Side-chain swaps in a nanobody against a bacterial nucleotidyl transferase domain protein

The target is a bacterial polymerase nucleotidyl transferase domain-containing protein.

Target sequence: MKSDEALERLRIHKAILARRFGVTRLALFGSTARDGAASDSDMDILVAFDGPANSKRYFGLQFYLEDLFGCPVDLVTEKALRNELRPYVEREAIYVW

Starting nanobody, numbered sequentially rather than by an antibody scheme: QVQLVESGGGSVQAGGSLRLSCAASGRTFGIYLMAWFRQAPGKERENVAVILWRTGSQYYAESVKGRFTISRDNAKNTVYLQMNSLKPEDTAVYYCAAYTREFGGDSIFENEKYWGQGTQVTVSS

The predicted pose of the binder on its target:
């Protein structure tokens, strides 16, 4: 899926993501953000939540996004994005909101 | 609890290759990324490569890009680091790390990070 298509779908679903899952920030990164031409490749998504996230909220969002995109999704929280992924994300992330 | 066991370290001449392995065991269901780090004498531990567990997306430090490849074998719960075109500057103890999602009742996500014991890589000129 191209990055433009992914971003548009995320923008259309913004209200649902915020209301059902408490999403406050969301960005696309990785190979889809870089060129969007890799057809069946992965979807790497950075997320922030408005409050405590439990396994239900986290995996509920992951399933929702996988259904939305029709492909596997890696959902990375901003808190987990410390020093390990920060340089890669800072170069590539396309923030939806 | 996750246990990580590295293997494949050793001594090699510059320009050579090594393949490191890291086998994960225990409660591995929460792992969402694995990474390789290295620590040279007198230096801080630095990230070398990262693999996201669900998608297999790979990320590399600039100093190793094009020479190192991180990969995984889902059936064996194992990640690999293929190291090619090795340089003396790659001499270090290499550590495998696994990051698990741990969710508490507060607003802060506390991710558990597990380390292996490390494996020595020595590259002689």
């Amino acid at each position: 899926m191209k990055s433009d298509e992914a971003l548009e779908r995320l923008r259309i679903h913004k209200a649902i993501l915020a209301r059902r899952f408490g999403v406050t920030r969301l960005a696309l990164f990785g190979s889809t953000a870089r060129d969007g031409a890799a057809s069946d490749s992965d979807m790497d998504i950075l997320v922030a939540f408005d409050g405590p996230a439990n396994s239900k909220r986290y995996f509920g969002l992951q399933f929702y996004l996988e259904d939305l995109f029709g492909c596997p999704v890696d959902l990375v929280t901003e808190k987990a994005l410390r020093n390990e992924l920060r340089p890669y994300v800072e170069r590539e992330a396309i923030y939806v909101w | 609890q996750v246990q990580l066991v590295e293997s494949g370290g050793g001594s090699v001449q510059a320009g050579g290759s090594l393949r490191l392995s890291c086998a994960a065991s225990g409660r591995t269901f929460g792992i969402y990324l694995m990474a390789w780090f290295r620590q040279a004498p007198g230096k801080e531990r630095e990230n070398v490569a990262v693999i996201l567990w669900r998608t297999g997306s790979q990320y590399y430090a600039e100093s190793v890009k094009g020479r190192f490849t991180i990969s995984r074998d889902n059936a064996k719960n194992t990640v690999y680091l293929q190291m090619n075109s090795l340089k003396p500057e790659d001499t270090a103890v290499y550590y495998c790390a696994a990051y698990t999602r741990e969710f508490g009742g507060d607003s802060i996500f506390e991710n558990e990070k597990y380390w292996g014991q490390g494996t020595q890589v020595t590259v002689s000129s």

All structures and binding outcomes here are computed predictions, with no experiments behind them.

In round 1, once I108E is made in CDR3, the predicted interaction with the target is strengthened. Ile108 has no stable partner, whereas Glu108 rests against target Pro52 and Lys79 and forms a salt bridge with the lysine. This charge pair probably helps, as may new hydrogen bonds from binder Tyr32 to the target's Ala80 backbone and from binder Arg101 to target Tyr58. The swap is kept.

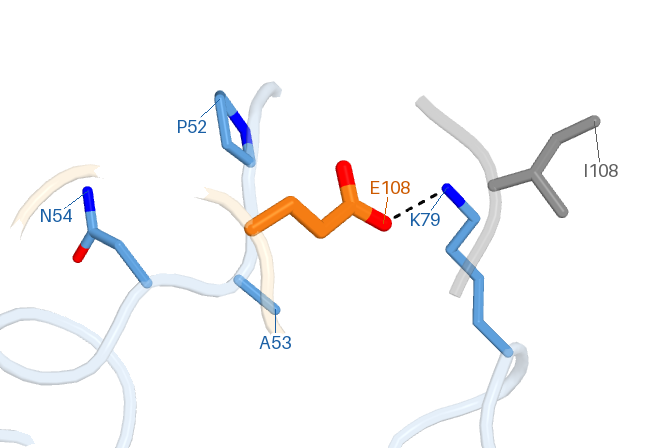
I108E beside target Pro52, Ala53, Asn54 and Lys79, with the old binder laid onto the new pose (old side chain gray, new one orange, target residues blue). Here and below, any dashes link polar atoms that lie close in one sampled model; a bond that most other predictions lack is treated as absent in the text.

In round 2, the CDR2 variant L52F is essentially unchanged in predicted binding. Leu52 touches target Phe29, Asp44, Asp74 and Leu85; Phe52 keeps Phe29 and trades the others for Val76. Binder Tyr59 also exchanges its hydrogen bond to target Asp44 for one to the Gly30 backbone. Gains and losses appear to cancel, and the swap is not carried forward.

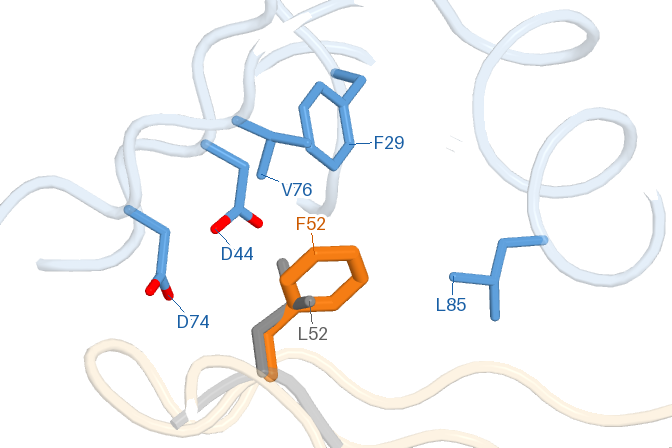
L52F among target Phe29, Asp44, Asp74, Val76 and Leu85.

Round 3 makes Y99W in CDR3, and the predicted outcome for binding is a decline. Tyr99 lies against target Arg82 and Glu84 and hydrogen-bonds to the glutamate. The variant cannot be placed reliably on the target, so a poor fit of the larger indole ring is only a plausible explanation. Tyr99 stays.

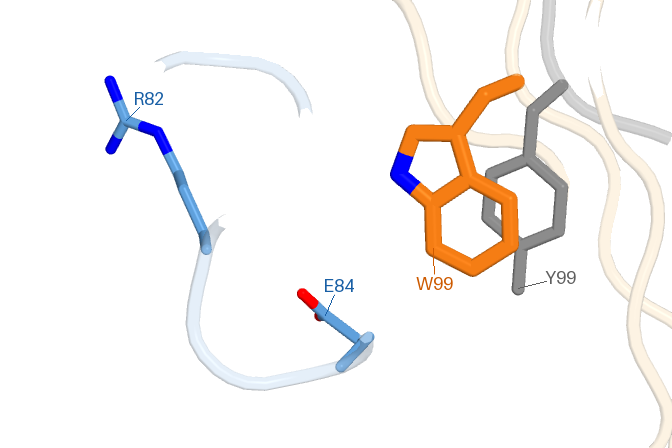
Y99W with target Arg82 and Glu84.

For T55N with E112S, in round 4, predicted binding goes down. Binder Thr55, in CDR2, hydrogen-bonds to target Asp44 and Asp74 and touches Asp42 and Val73, while Glu112, in CDR3, only grazes target Arg82. No dependable complex emerges for the variant. Disturbance of the closely engaged position 55 is the likelier cause, but the swaps are not separated, and both are dropped.

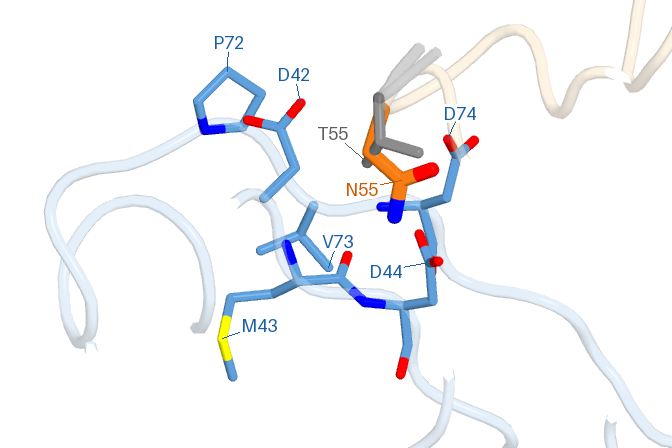
T55N, with the variant laid onto the earlier design's pose, near target Asp42, Asp44, Val73 and Asp74.

If R54I, R101N, S107D and F109L are made together, as in round 5, predicted binding goes up. In CDR2, Ile54 gives up the arginine's salt bridge to target Glu66 and its hydrogen bond to the Val73 backbone. It lies along target Pro72, Val73 and Asp74, keeping its own backbone bond to Asp74. In CDR3, where Ser107 hardly reaches the target, Asp107 meets target Asn54 and hydrogen-bonds to the backbone and side chain of target Ser55.

Binder Asn101 preserves the hydrogen bond to target Tyr58, and Leu109 preserves the backbone pairing with target Ala53 and the packing against Ala53 and Tyr58. The new bonds at position 107 may outweigh the losses, although no single swap can be credited. All four enter the best design so far.

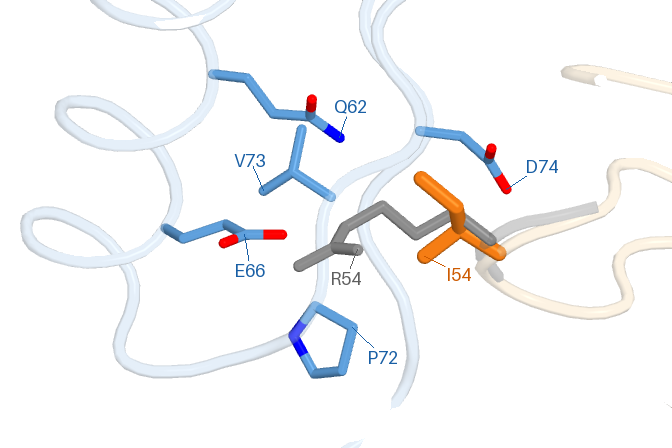
R54I with target Gln62, Glu66, Pro72, Val73 and Asp74.

Once D107N is made in round 6, the modelled interaction remains about as strong as in the best design so far. Asn107 still hydrogen-bonds to the side chain of target Ser55, though it loses the bond to that residue's backbone and the contact with target Asn54. A negative charge therefore seems unnecessary here. Asp107 is retained.

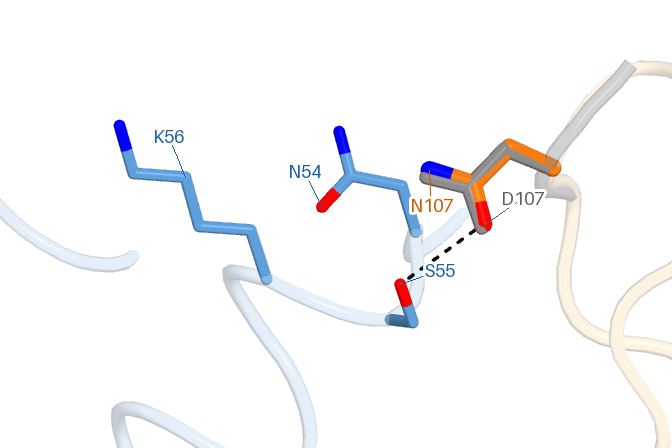
D107N beside target Asn54, Ser55 and Lys56.

In round 7, the T55S variant shows improved predicted binding. Binder Ser55 keeps the threonine's hydrogen bonds to target Asp44 and Asp74 while shedding its packing contacts. Nearby, binder Ser57 gains a bond to the target's Ser31 backbone, and binder Tyr59 meets target Glu92. Removing the methyl group may let CDR2 settle more comfortably while the hydroxyl still serves the carboxylates. The swap is kept.

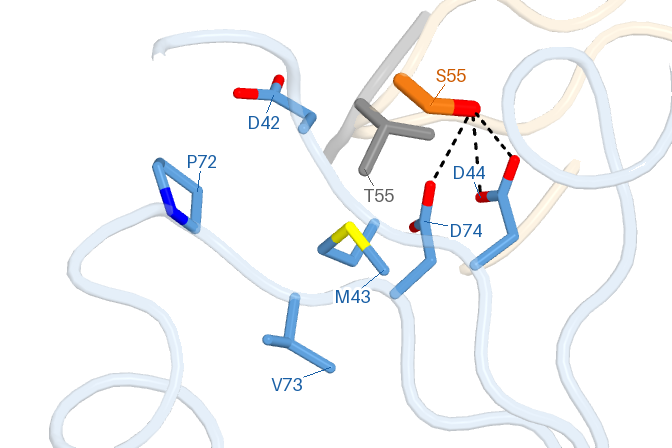
T55S with target Asp42, Met43, Asp44, Pro72, Val73 and Asp74.

Round 8 introduces F29W in CDR1, and the computed result is no appreciable change in binding. The binder's Phe29 only brushes target Phe59, and Trp29 finds no lasting contact. A larger ring apparently adds nothing at this edge of the interface, and the swap is set aside.

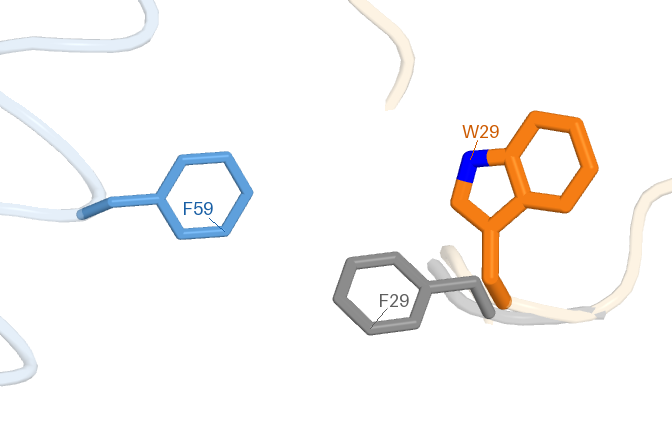
F29W with target Phe59.

For Y99L, in round 9, predicted binding stays about level. Leu99 keeps the contact with target Arg82 but loses the tyrosine's contact with Leu85 and hydrogen bond to Glu84. That bond thus looks dispensable, which suggests that the tryptophan of round 3 suffers from its size or shape rather than from the missing hydroxyl. Tyr99 remains in place.

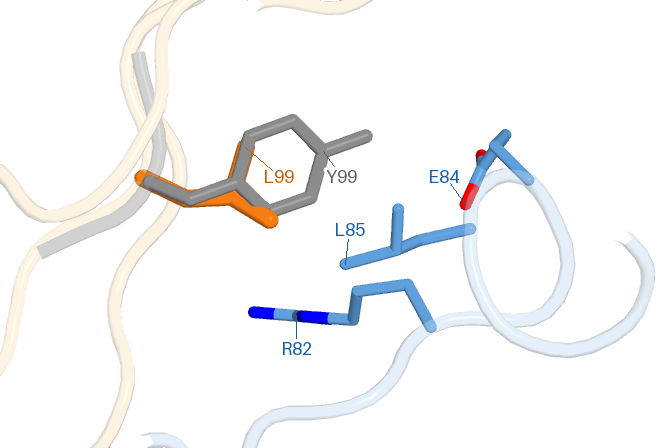
Y99L beside target Arg82, Glu84 and Leu85.

If V50T is made in CDR2, as in round 10, expected binding holds roughly steady. Val50 touches target Leu85 and Tyr88, while the similarly shaped but more polar Thr50 touches only Leu85. The binder's framework Asn47 also loses its hydrogen bond to target Tyr88. These losses appear to be tolerated, but without a gain the design keeps Val50.

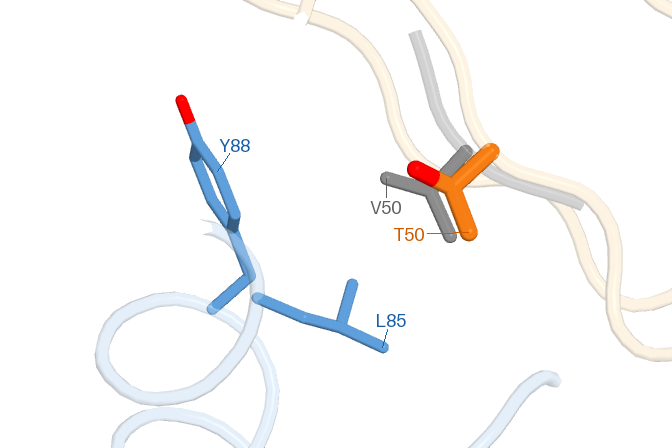
V50T with target Leu85 and Tyr88.

Once Y59L is made in round 11, the predicted interaction is severely undermined. Tyr59, in CDR2, hydrogen-bonds to the target's Gly30 backbone and to Glu92, and it rests against Tyr88 and Glu92. Leu59 retains only the Tyr88 contact, and farther away binder Asp107 loses its bond to the backbone of target Ser55. The site seems to need tyrosine's reach and hydroxyl, neither of which leucine supplies. The swap is rejected.

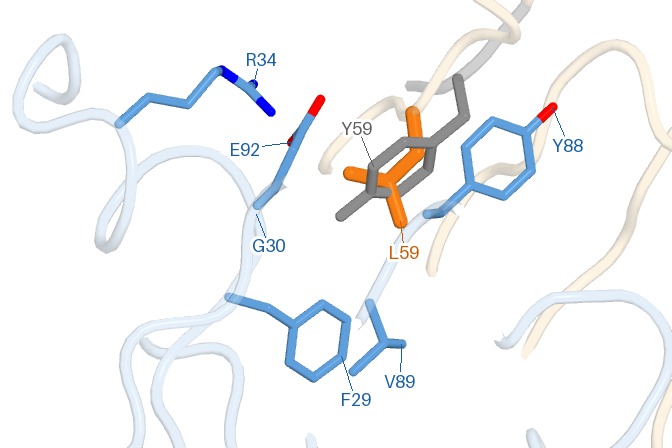
Y59L among target Phe29, Gly30, Arg34, Tyr88, Val89 and Glu92.

In round 12, the variant carrying Y32V, I54V, S55N and Y99M is greatly impaired in predicted binding. Beforehand, Tyr32 in CDR1 lies against target Val76 and Ala80 and bonds to the Ala80 backbone, as a valine side chain cannot. Binder Ile54 and Ser55 engage the target's acidic patch of Asp42, Asp44 and Asp74, and Tyr99 meets target Arg82, Glu84 and Leu85. The variant's placement is too uncertain to read new contacts. Asparagine at position 55 again accompanies a decline, but blame cannot be apportioned, and none of the swaps is kept.

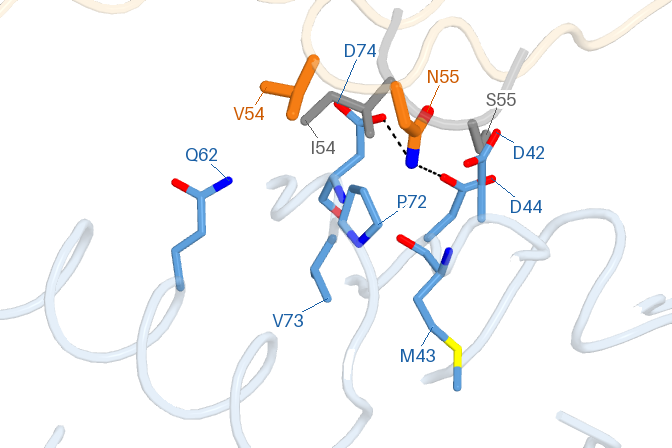
S55N and I54V near target Asp42, Asp44, Gln62, Pro72, Val73 and Asp74.

Round 13 combines Y32R, W53F, S57G and F103L, and the outcome is a steep decline in predicted binding. The swaps remove the Tyr32 side chain from target Ala80, the Ser57 hydroxyl from target Asp44 and Ser31, and the ring of CDR3 Phe103 from target Asn54, Ser55, Tyr58 and Phe59. Binder Trp53 has only a marginal contact with target Asp74. The variant yields no trustworthy bound structure, so any of these changes could contribute. All are discarded.

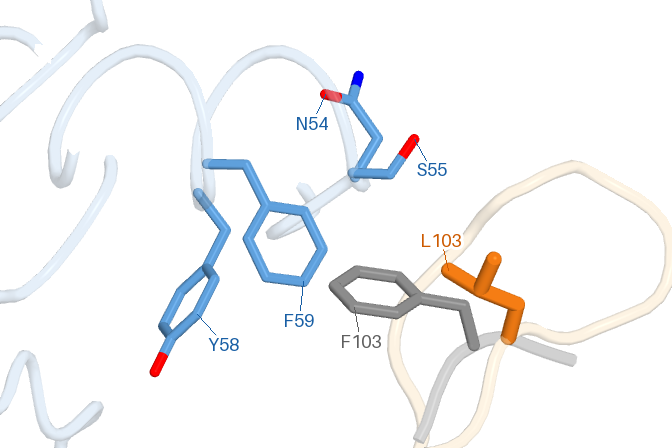
F103L with target Asn54, Ser55, Tyr58 and Phe59.

For S57T with K113L, in round 14, predicted binding goes up. Thr57 keeps the hydrogen bond to target Asp44 and replaces the bond to the Ser31 backbone with packing against Gly30. In CDR3, Leu113 abandons the lysine's salt bridge to target Glu84 and leans on Arg82, while binder Asn111 gains a bond to the target's Ala80 backbone. The added contacts may more than repay those lost, though the share of each swap is unknown. Both are carried forward.

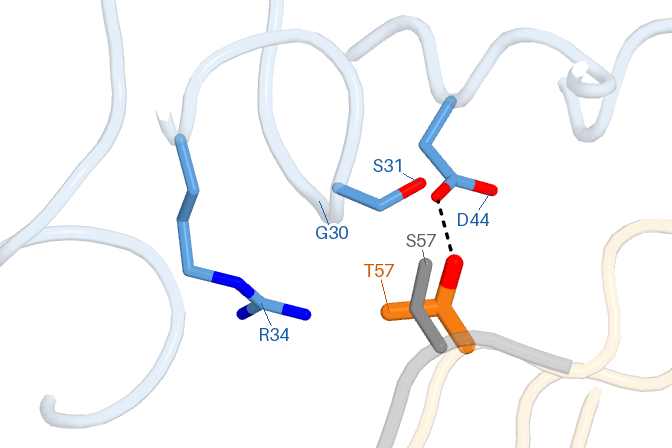
S57T beside target Gly30, Ser31, Arg34 and Asp44.

If L52F is made in the best design so far, as in round 15, predicted binding rises. Leu52 touches target Phe29, Asp44 and Asp74, whereas Phe52 sits against the wholly nonpolar set of target Phe29, Val76 and Val89. The Val89 contact is absent in round 2, where the same swap is neutral. The intervening swaps may allow the ring to fit this hydrophobic surface better, and Phe52 is now adopted.

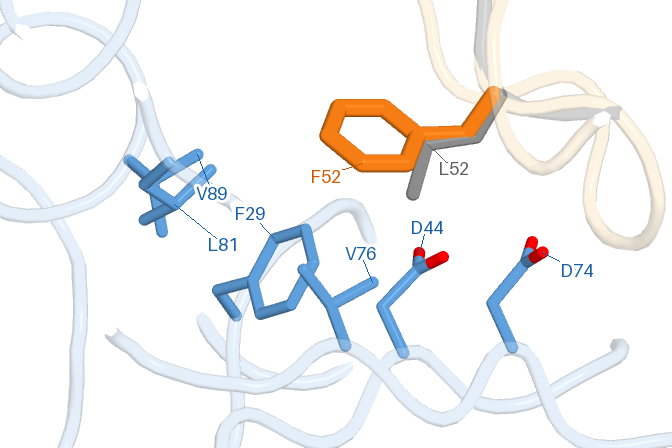
L52F among target Phe29, Asp44, Asp74, Val76, Leu81 and Val89.

Once Y32D is made in round 16, the modelled interaction is sharply weakened. Asp32 loses the tyrosine's packing against target Ala80 and its hydrogen bond to that backbone, and it brings a negative charge close to target Asp74. Lost contact and repulsion probably act together. Tyr32 stays.

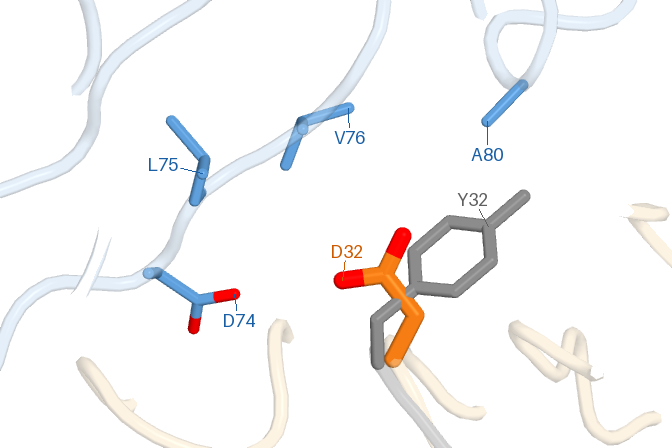
Y32D with target Asp74, Leu75, Val76 and Ala80.

In round 17, the S55Y variant is heavily impaired in predicted binding. Tyr55 reaches target Asp42, Met43 and Pro72 and bonds to the Pro72 backbone. Its own backbone still bonds to target Asp74, but the serine's side-chain bonds to Asp44 and Asp74 disappear, and binder Ile54 loses touch with target Pro72 and Val73. The new contacts seem a poor substitute for a small hydroxyl side chain between the carboxylates, and the swap is rejected.

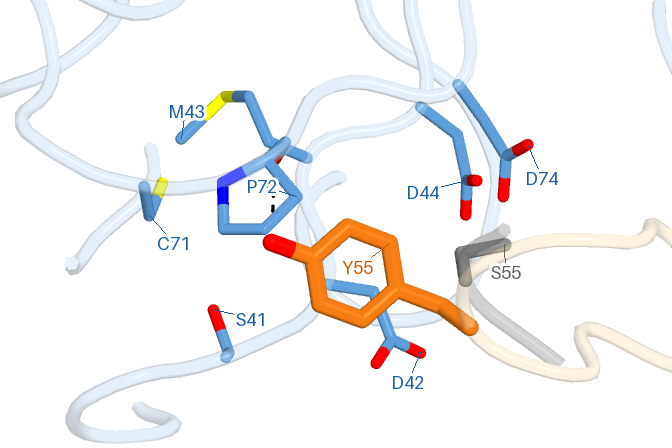
S55Y near target Asp42, Met43, Asp44, Pro72 and Asp74.

The best design overall is that of round 15, carrying L52F, R54I, T55S, S57T, R101N, S107D, I108E, F109L and K113L. It is predicted to bind far better than the starting nanobody, and its interface is modelled with confidence.

Final sequence: QVQLVESGGGSVQAGGSLRLSCAASGRTFGIYLMAWFRQAPGKERENVAVIFWISGTQYYAESVKGRFTISRDNAKNTVYLQMNSLKPEDTAVYYCAAYTNEFGGDDELENELYWGQGTQVTVSS

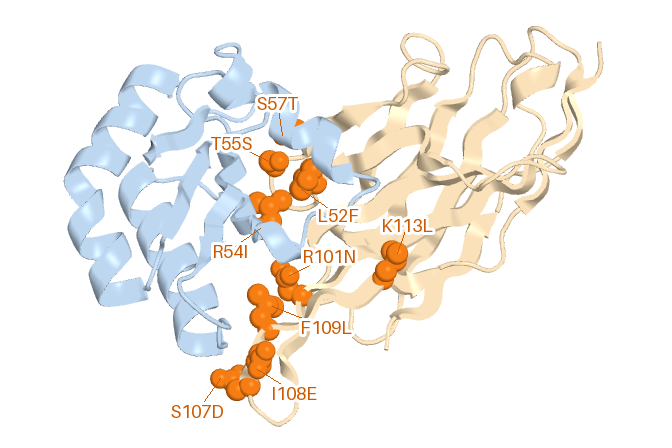
The whole final complex, with the target pale blue, the binder pale orange and the side chains that differ from the start as orange spheres.

Against this target, the predictions favor a CDR2 that meets target Asp44 and Asp74 with small hydroxyl side chains: serine at binder position 55 and threonine or serine at 57. They favor tyrosine at 59, against target Tyr88 and Glu92, and at 32, against target Ala80. Phenylalanine at 52 suits the target's Phe29, Val76 and Val89, although its advantage appears only after other swaps are in place.

In CDR3, the predictions favor glutamate at 108, near target Pro52, even though its initial salt bridge to Lys79 is absent from the final model. Aspartate or asparagine at 107 can bond to target Ser55, with binder Phe103 and Leu109 covering target Tyr58. Ile54, Asn101, Asp107, Leu109, Thr57 and Leu113 improve the design only as members of groups, and the salt bridges to target Glu66 and Glu84 appear expendable. Binder positions 29, 50 and 99 accept tryptophan, threonine and leucine, respectively, without gain. The predictions argue against tyrosine and possibly asparagine at 55, aspartate at 32, leucine at 59 and tryptophan at 99.